# Mutating an antibody Fv against an eel cathepsin propeptide inhibitor domain

The target is a cathepsin propeptide inhibitor domain-containing protein from Anguilla, and the sequence may be just one domain of it. The binding site spans a helical stretch of charged and hydrophobic residues and the loops beside it.

Target sequence: MDNDLERTAELYDNDNEEEVEKAWKEWKQTFEKSYGTPEEEERRKKAWLDTRALITEHNKEYLEGRESYSMGVNQFTDMLPGELPPMGHLSSPSEERG

Starting Fv: VH: EVQLQQSGAELVRPGSSVKISCKGSGYDFTDYITNWVKQRPGQGLEWIGQIDPFNGKTNYNGKFKGKATLTADKSSSTAYMQLSSLTSEDSAVYFCASYDVYGSTYLEFWGQGTSVTVSS VL: DIVLTQSPASLTVSLGQRATISCRASESLYVLPINYLHWYQQKPGQPPKLLIYRASTLESGIPARFSGSGSRTDFTLTINPVEADDVATYYCQQGLSSPYTFGGGTKLEIK

Modelled complex:
């Protein structure tokens, strides 16, 4: 009952190019991301954008009361869908930080 | 028009190896993950594994580790599966199937299948 | 491994009636707003063909009489009305966790 007054959640705007570039740069710095080629960075940025869109869709449901928790970006936000399950190495989804 | 064209039927002896090809056309080969699926006569579908042609990374069903080896050649837009140490249990139709690397792991495109018959 | 249990194994319906096929997952298939459950149709001698992805999204070119519903662990494929062309085996597939797995199939027949 301690949060009956208001729900808040992250809603990411992937259509605002300036804010996307700033967020991408800050996210990479925060999680110490380095990619081997510009092509790999592009692939990872697209995955990151797609994940932000999915989080936003989920958080809209949370704000409407249809989901019980909200989500945010984390160190795995650049993962491709086929990497989310264990892939025989150290890849795995993780909970939201902060 | 998207097409996955597989190599032709194989009749092989026990203990030998076979290499099946899957050539993609009509899409960017490196934007799709190539999966392989086994179907024994009159049976259901069994996922063997996948390869990401962009970087060559593979992921196998543990049941097929040591049995199947997946490779891809970006320059020819062709994925390969080698099956080793063949037994009668390996007699099946083998499909390649691809999902969009950015998508939700649904197998959008399918090859026509390659029949492998291991003679006793 | 995530086990997918389809029911029934075999289904016989009259033309024009509704067919309902169930797929139950041993673990939730929901991550973010997506259910990683997909449906395929396979006719003898042919590869599987994608019908429905993400539980409820109809693939381009598939007739609207096919629909998918459900979430998390319980999913349904509905064919309404059933037509002669729908004689086939239907499979669900989970794409959340490796190894990806398929249900055992449901064979649809017309009486």
């Amino acid at each position: 009952m301690d949060n009956d007054l208001e729900r808040t959640a992250e809603l990411y705007d992937n259509d605002n190019e300036e804010e996307v570039e700033k967020a991408w740069k800050e996210w990479k710095q925060t999680f110490e991301k380095s990619y081997g080629t510009p092509e790999e960075e592009e692939r990872r940025k697209k995955a990151w954008l797609d994940t932000r869109a999915l989080i936003t869709e989920h958080n809209k449901e949370y704000l409407e009361g249809r989901e019980s928790y909200s989500m945010g970006v984390n160190q795995f936000t650049d993962m491709l869908p086929g990497e989310l399950p264990p892939m025989g190495h150290l890849s795995s989804p993780s909970e939201e930080r902060g | 028009e998207v097409q996955l064209q597989q190599s032709g039927a194989e009749l092989v002896r026990p203990g030998s190896s076979v290499k099946i090809s899957c050539k993609g056309s009509g899409y960017d080969f490196t934007d799709y993950i190539t999966n392989w699926v086994k179907q024994r006569p009159g049976q259901g579908l069994e996922w063997i594994g996948q390869i990401d042609p962009f970087n060559g990374k593979t992921n196998y069903n543990g049941k097929f580790k040591g049995k199947a080896t997946l490779t891809a050649d970006k320059s020819s837009s062709t994925a390969y599966m080698q099956l080793s140490s063949l037994t009668s249990e390996d007699s099946a139709v083998y499909f390649c199937a691809s999902y969009d690397v950015y998508g939700s792991t649904y197998l959008e495109f399918w090859g026509q299948g390659t029949s492998v018959t291991v003679s006793s | 491994d995530i086990v997918l249990t389809q029911s029934p194994a075999s289904l016989t319906v009259s033309l024009g009636q509704r067919a309902t096929i169930s797929c139950r997952a041993s673990e939730s298939l929901y991550v973010l707003p997506i259910n990683y459950l997909h449906w395929y149709q396979q006719k003898p001698g042919q590869p599987p063909k994608l019908l429905i992805y993400r539980a409820s999204t109809l693939e381009s070119g598939i007739p609207a009489r096919f629909s998918g519903s459900g979430s998390r662990t319980d999913f349904t494929l509905t064919i309404n009305p059933v037509e002669a062309d729908d004689v086939a085996t239907y499979y669900c597939q989970q794409g959340l966790s490796s190894p990806y797995t398929f249900g055992g199939g449901t064979k649809l027949e017309i009486k």

All structures here are predictions, and every effect on binding is computed from them, not measured. H: and L: mark the binder's heavy and light chains, and unprefixed residues belong to the target. Numbering is sequential along each chain and follows no antibody scheme.

The starting design is the first running best. Its heavy chain surrounds Arg43 with a backbone hydrogen bond from H:Thr30, a salt bridge from H:Asp52, and packing from H:Phe54, H:Val101 and H:Tyr102. In the light chain, L:Leu32 rests on Leu54 and Met71.

## Step 1: H:Tyr102 and L:Tyr100

Mutating H:tyrosine 102 to serine and L:tyrosine 100 to threonine gives a far poorer predicted binder, with no reliable docking. In the running best, H:Tyr102 of CDR-H3 lies against Arg43, Lys46 and Leu80, while L:Tyr100 of CDR-L3 only grazes Gly82. Serine cannot cover those long side chains as a ring does, which may explain the loss, though the mutations are not separated.

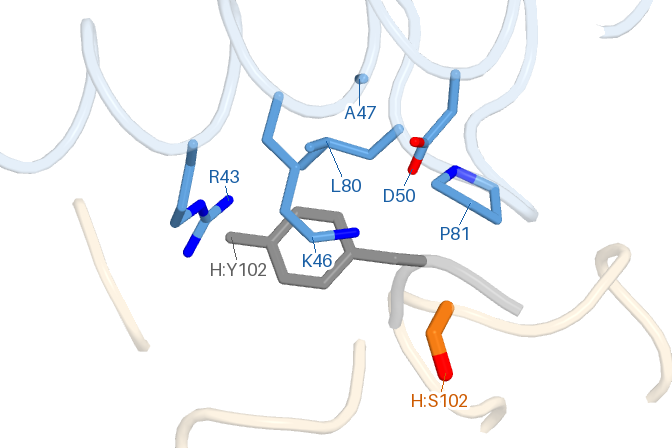
H:Tyr102 to serine near Arg43, Lys46 and Leu80, with the old side chain in gray, the new one in orange and target residues in blue. The close-ups each come from a single predicted structure, whose polar contacts are dashed; the text follows the consensus of the predictions, so the two can differ.

## Step 2: H:Val101, H:Tyr102, L:Tyr30 and L:Leu32

This step changes H:valine 101 to phenylalanine, H:tyrosine 102 to tryptophan, L:tyrosine 30 to arginine and L:leucine 32 to tyrosine. Predicted binding is greatly reduced, and the complex becomes uncertain. L:Tyr30 has no steady contact to lose, but the others all pack against the target, H:Val101 on Arg43 and Leu80. Enlarging them together may crowd the interface.

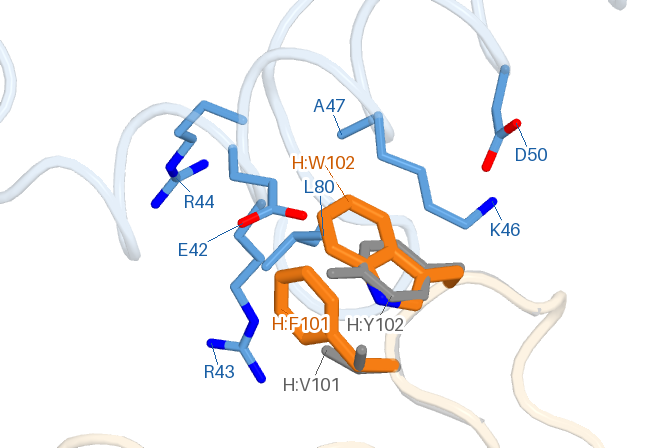
H:Val101 to phenylalanine and H:Tyr102 to tryptophan, overlaid on the earlier pose near Arg43, Lys46 and Leu80.

## Step 3: H:Asp52

Changing H:aspartate 52 to tryptophan is predicted to be strongly deleterious. The aspartate, in CDR-H2, forms a salt bridge with Arg43, whereas the variant finds no dependable placement. A bulky neutral ring probably both deprives the arginine of its countercharge and obstructs its surroundings.

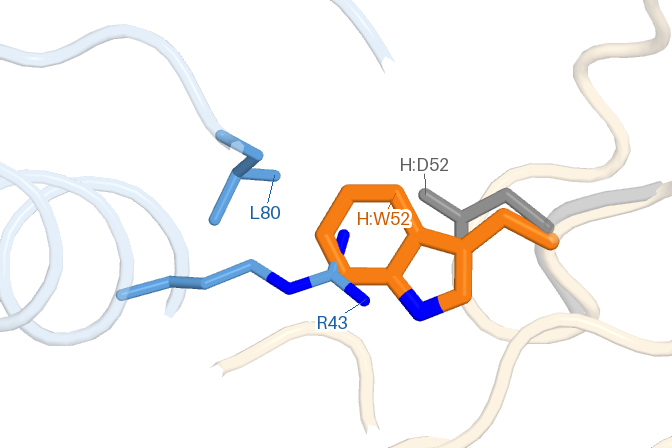
H:Asp52 to tryptophan, overlaid on the earlier pose beside Arg43 and Leu80.

## Step 4: H:Tyr99

With H:tyrosine 99 mutated to phenylalanine, the Fv is expected to be a weaker binder. Either ring packs on Gly82 from CDR-H3, so the lost hydroxyl has no obvious local cost. Elsewhere, H:Lys57 comes close to Arg44, and repulsion between these positive charges may contribute.

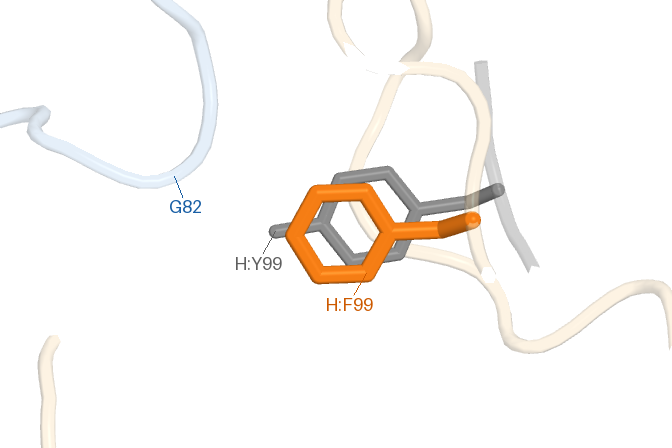
H:Tyr99 to phenylalanine next to Gly82.

## Step 5: H:Thr30

Mutating H:threonine 30 to serine leaves predicted binding essentially unchanged. This CDR-H1 position keeps its backbone hydrogen bond to Arg43, which evidently does not need threonine's methyl group. L:Tyr36 gains packing on Leu84 without a clear benefit, and the starting design remains the running best.

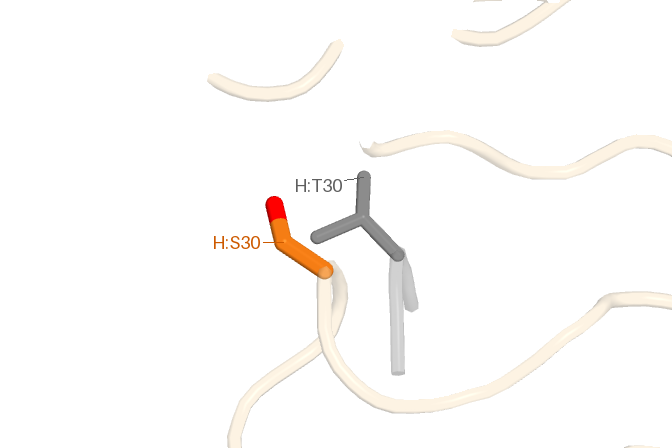
H:Thr30 to serine, with no target residue close enough to be drawn.

## Step 6: H:Val101

Replacing H:valine 101 with tyrosine makes a much poorer predicted binder. Valine's packing on Arg43 and Leu80 gives way to a complex that cannot be modelled with confidence. Since this is the only mutation, the space seems too tight for an aromatic ring, consistent with the phenylalanine of step 2.

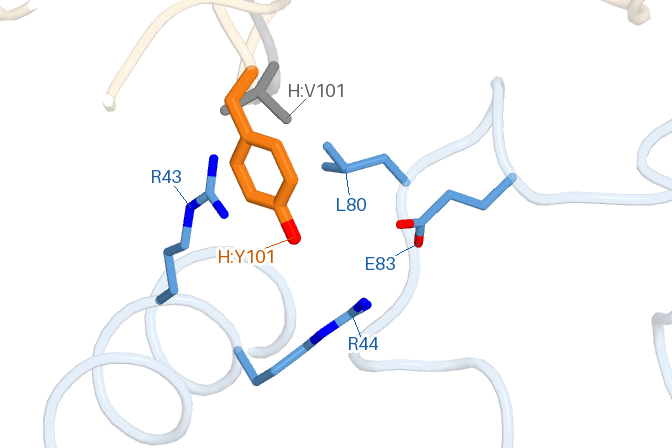
H:Val101 to tyrosine among Arg43, Arg44, Leu80 and Glu83.

## Step 7: L:Val31

Changing L:valine 31 to tyrosine is predicted to be beneficial. The valine, in CDR-L1, makes no steady contact, while tyrosine reaches Leu84 and Leu90. Nearby, L:Pro33 begins to pack on His58. The longer aromatic side chain probably helps by covering hydrophobic loop surface that valine cannot reach. This variant becomes the running best.

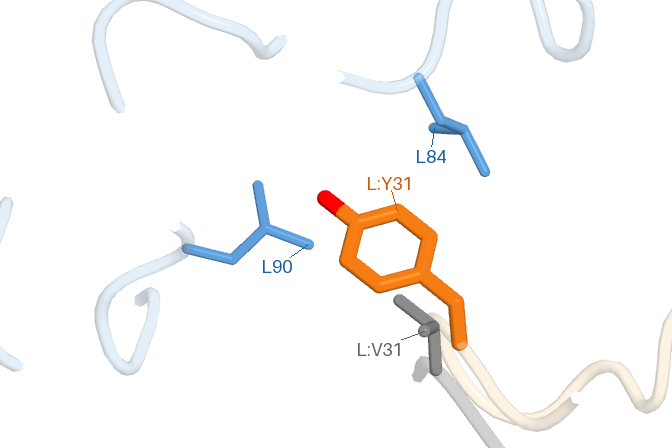
L:Val31 to tyrosine beside Leu84 and Leu90.

## Step 8: H:Val101, H:Tyr102, H:Gly103 and H:Thr105

In CDR-H3, H:valine 101 goes to alanine, H:tyrosine 102 to isoleucine, H:glycine 103 to alanine and H:threonine 105 to leucine. The result is expected to be a far weaker binder and has no trustworthy pose. The first two mutations shrink the side chains covering Arg43 and Leu80, and the others add bulk by Pro81, which H:Gly103 skims and H:Thr105 packs against. Either effect could be responsible.

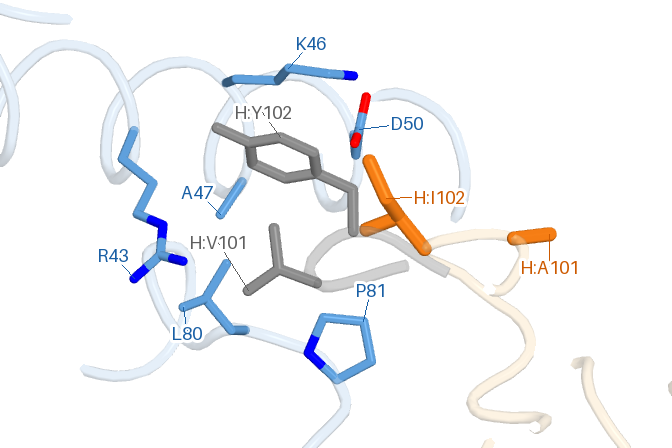
H:Val101 to alanine and H:Tyr102 to isoleucine, overlaid on the earlier pose near Arg43, Lys46 and Leu80.

## Step 9: H:Val101

When H:valine 101 is mutated to glycine, predicted binding is sharply reduced. No convincing complex remains. Glycine removes the side chain that meets Arg43 and Leu80 and may also loosen the loop. With step 6, this suggests a close size requirement, since both a larger and a smaller residue fare badly alone.

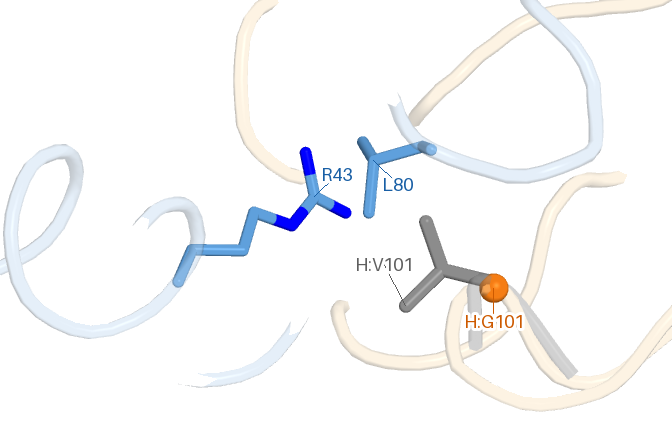
H:Val101 to glycine, overlaid on the earlier pose beside Arg43 and Leu80.

## Step 10: H:Asp28, H:Gly103, H:Ser104 and L:Tyr30

Mutating H:aspartate 28 to threonine, H:glycine 103 to glutamate, H:serine 104 to glycine and L:tyrosine 30 to leucine yields a poorer predicted binder. Leucine cannot make the hydrogen bond that L:Tyr30 forms with Glu67 in the running best. H:Thr28 stays clear of the target, while H:Glu103 and H:Gly104 only brush the loop around Pro81.

The pose also shifts. H:Tyr99 and H:Val101 gain hydrogen bonds to the Gly82 backbone, but H:Thr30 and H:Val101 lose their hold on Arg43, and L:Tyr31 leaves Leu84. The losses seem to outweigh the gains, though no single mutation can be blamed.

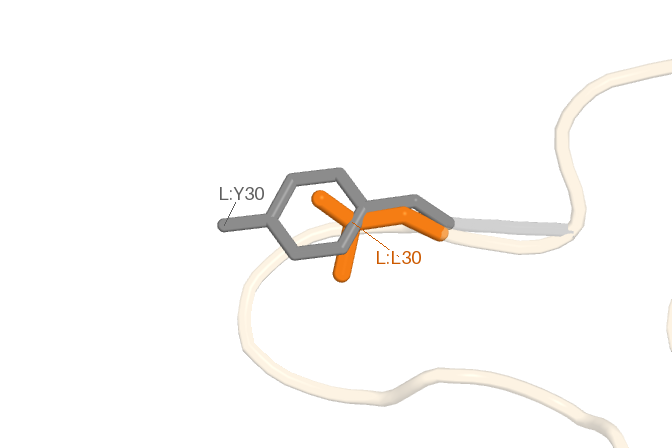
L:Tyr30 to leucine, with the old binder overlaid on the new pose and no target residue near enough to be drawn.

## Step 11: H:Tyr102 and L:Ile34

Changing H:tyrosine 102 to glutamate and L:isoleucine 34 to phenylalanine is predicted to be highly deleterious, leaving the docking unresolved. Glutamate might seem to suit Arg43 and Lys46, but it gives up the ring's packing on them and on Leu80. Phenylalanine may also fit poorly where L:Ile34, in CDR-L1, meets Leu54.

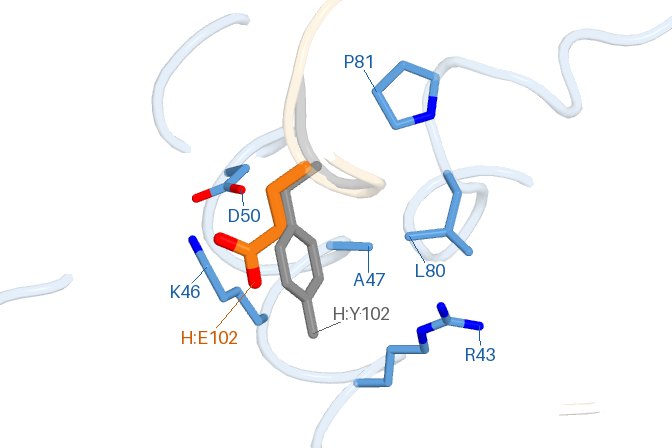
H:Tyr102 to glutamate, overlaid on the earlier pose near Arg43, Lys46, Asp50 and Leu80.

## Step 12: L:Tyr31 and L:Leu96

With L:tyrosine 31 changed to leucine and L:leucine 96 to valine, predicted binding is reduced. L:Leu31 loses Leu90 and scarcely reaches Leu84, and L:Val96 in CDR-L3 gives up the packing on Met87. The His58 contact passes from L:Pro33 to L:Leu32. Both new residues are hydrophobic, so the likely problem is insufficient reach.

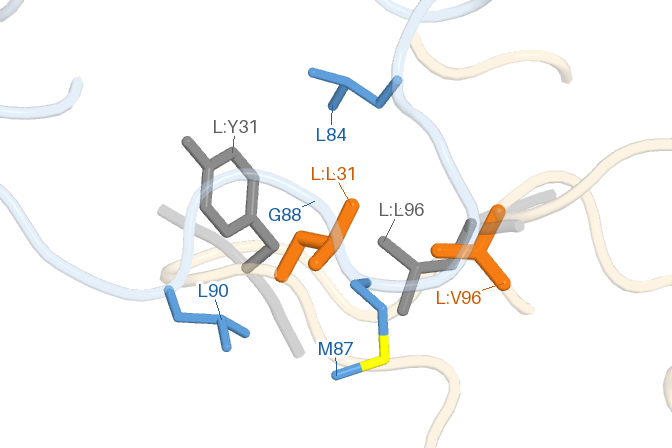
L:Tyr31 to leucine and L:Leu96 to valine near Leu84, Met87 and Leu90.

## Step 13: H:Tyr99, H:Val101, L:Tyr36 and L:Leu96

Here H:tyrosine 99 goes to arginine, H:valine 101 to tryptophan, L:tyrosine 36 to isoleucine and L:leucine 96 to tyrosine. This is a far poorer predicted binder, with no settled binding mode. H:Tyr99 and L:Tyr36 have only glancing contacts to lose, with Gly82 and Pro81 respectively, whereas L:Leu96 packs on Met87. Given step 6, tryptophan in valine's place by Arg43 and Leu80 is a likely contributor.

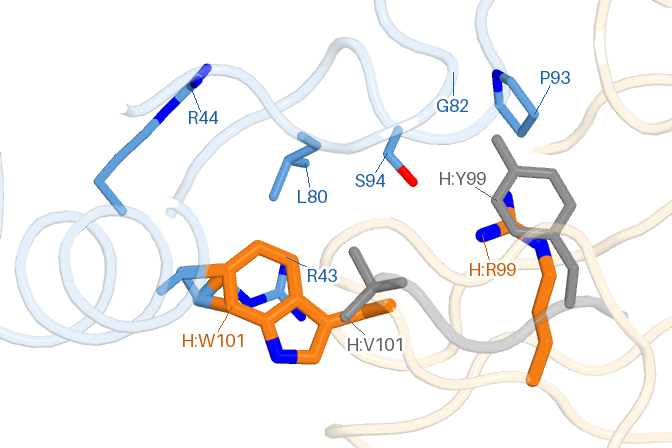
H:Val101 to tryptophan and H:Tyr99 to arginine near Arg43, Arg44, Leu80 and Gly82.

## Step 14: H:Thr105

After mutation of H:threonine 105 to tryptophan, the Fv is expected to be a much weaker binder. Threonine packs on Pro81, while the variant cannot be placed reliably. The large indole probably has too little room between CDR-H3 and this target loop.

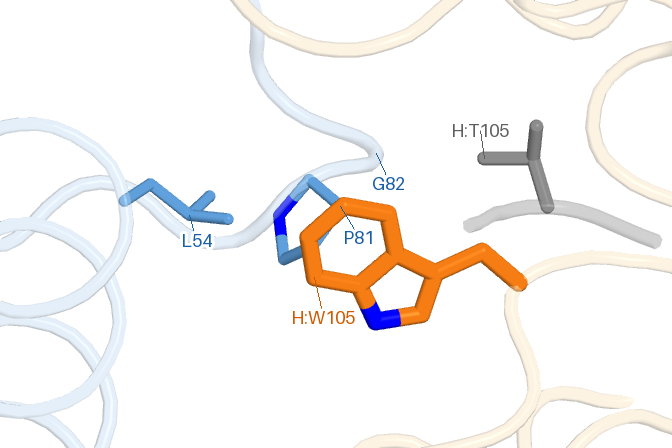
H:Thr105 to tryptophan, overlaid on the earlier pose near Leu54, Pro81 and Gly82.

## Step 15: H:Phe54, H:Thr105, L:Tyr31 and L:Tyr36

This step mutates H:phenylalanine 54 to tyrosine, H:threonine 105 to asparagine, L:tyrosine 31 to phenylalanine and L:tyrosine 36 to tryptophan. Predicted binding is severely reduced, and the pose is in doubt. In the running best, H:Phe54 of CDR-H2 lies on Glu39, Glu40 and Arg43, L:Tyr31 covers the loop leucines, and the other two border Pro81. Each change is chemically modest, and the contacts do not reveal which matters.

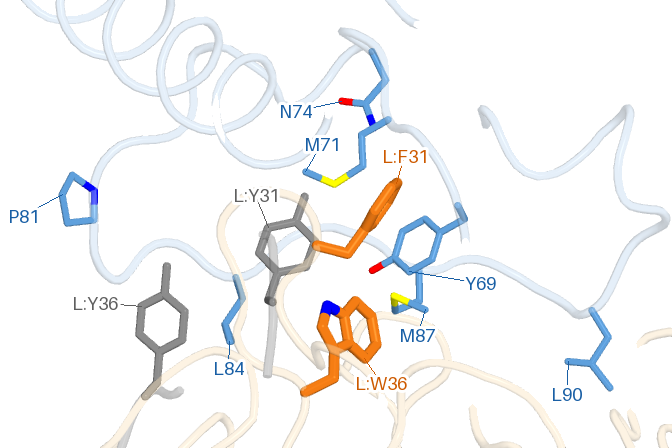
L:Tyr31 to phenylalanine and L:Tyr36 to tryptophan near Pro81, Leu84, Met87 and Leu90.

## Step 16: H:Thr30, H:Tyr102, H:Thr105 and L:Leu32

Mutating H:threonine 30 to valine, H:tyrosine 102 to glutamate, H:threonine 105 to alanine and L:leucine 32 to aspartate is predicted to be very deleterious. No credible complex emerges. Acids replace the residues that pack on Leu80 and Met71, and burying charge against such surfaces is usually costly. The other mutations alter residues that meet Arg43 and Pro81, so the cause may be shared.

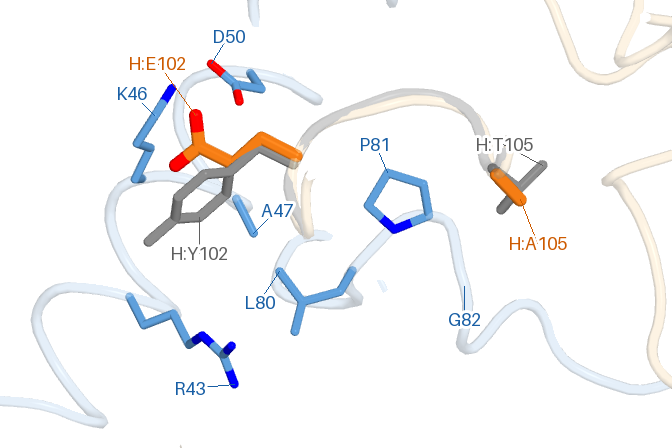
H:Tyr102 to glutamate and H:Thr105 to alanine, overlaid on the earlier pose near Arg43, Lys46, Leu80 and Pro81.

## Step 17: H:Ser104 and L:Pro33

Changing H:serine 104 to glycine and L:proline 33 to glycine gives a better predicted binder. H:Gly104 just touches Pro81, where serine has no steady contact, and L:Gly33 loses proline's packing on His58. Elsewhere, L:Tyr100 gains a hydrogen bond to the Gly82 backbone. Added flexibility may let the loops settle, but neither glycine is tested alone, and H:Gly104 also appears in the poorer variant of step 10. Both mutations join the running best.

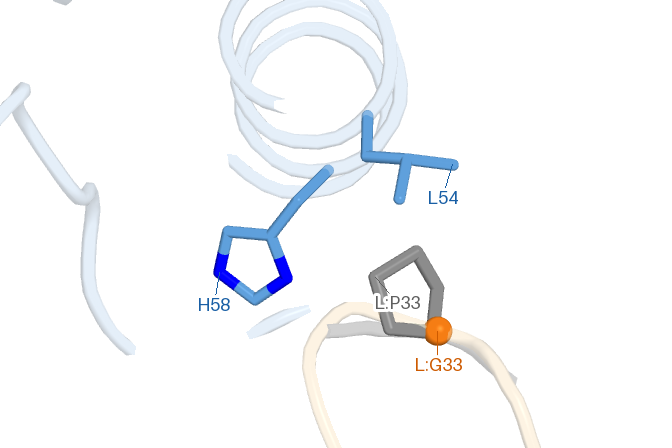
L:Pro33 to glycine near Leu54 and His58.

## Step 18: H:Gly103, H:Thr105, L:Tyr30 and L:Gly33

With H:glycine 103 mutated to glutamate, H:threonine 105 to proline, L:tyrosine 30 to serine and L:glycine 33 to arginine, predicted binding is improved. L:Arg33 packs on His58 and Glu61 and forms a salt bridge with Glu67, where glycine offers nothing. H:Pro105 turns threonine's now slight contact with Pro81 and Gly82 into real packing. H:Glu103 only skims Pro81, and L:Ser30 gives up a faint contact with Glu67.

Arginine's reach and charge and proline's compact ring are plausible sources of the gain, though neither is isolated. All four mutations are carried forward.

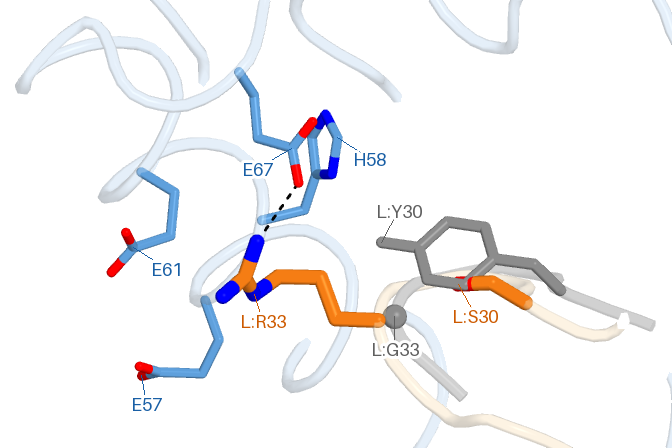
L:Gly33 to arginine and L:Tyr30 to serine near Glu57, His58, Glu61 and Glu67.

## The resulting design

The best design overall comes from step 18. It is a far better predicted binder than the start and has a confidently modelled interface. It differs from the start at H:Glu103, H:Gly104, H:Pro105, L:Ser30, L:Tyr31 and L:Arg33.

Final Fv: VH: EVQLQQSGAELVRPGSSVKISCKGSGYDFTDYITNWVKQRPGQGLEWIGQIDPFNGKTNYNGKFKGKATLTADKSSSTAYMQLSSLTSEDSAVYFCASYDVYEGPYLEFWGQGTSVTVSS VL: DIVLTQSPASLTVSLGQRATISCRASESLSYLRINYLHWYQQKPGQPPKLLIYRASTLESGIPARFSGSGSRTDFTLTINPVEADDVATYYCQQGLSSPYTFGGGTKLEIK

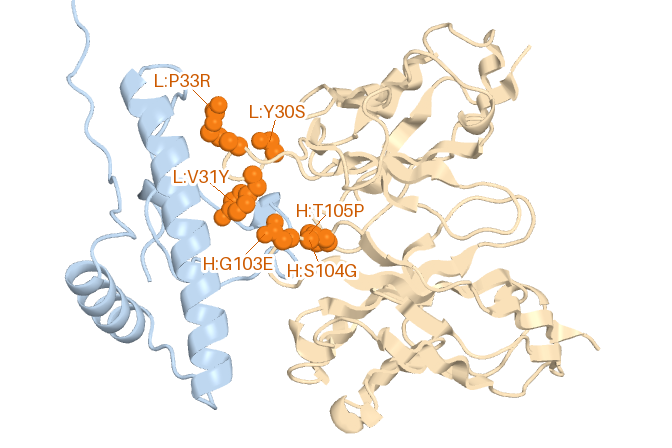
The whole final complex, with the target in pale blue, the binder in pale orange and side chains that differ from the start as orange spheres.

## What this target wants from a binder

Around Arg43, the predictions favor keeping the original heavy-chain arrangement: an acid at H:Asp52, a compact branched side chain at H:Val101, and rings at H:Phe54 and H:Tyr102. The evidence for the rings comes only from combined mutations. Threonine and serine serve about equally at H:30.

Along the loop from Pro81 to Leu90, they favor a compact residue such as H:Pro105, with H:Gln50 and L:Tyr100 hydrogen bonding to the Gly82 backbone. The hydrophobic stretch wants reach, supplied by L:Tyr31 on Leu84, Met87 and Leu90 and by L:Leu96 on Met87. The tyrosine is the only gain isolated to one mutation.

Around Leu54, the favored design keeps aliphatic L:Leu32 and L:Ile34, and extends a long, positive L:Arg33 across His58 and Glu61 to Glu67.

The predictions disfavor aromatics or glycine at H:101, tryptophan at H:52 or H:105, and removing the hydroxyl of H:Tyr99. Less certainly, they argue against acids in place of packing residues and against shorter side chains facing Leu84, Met87 and Leu90.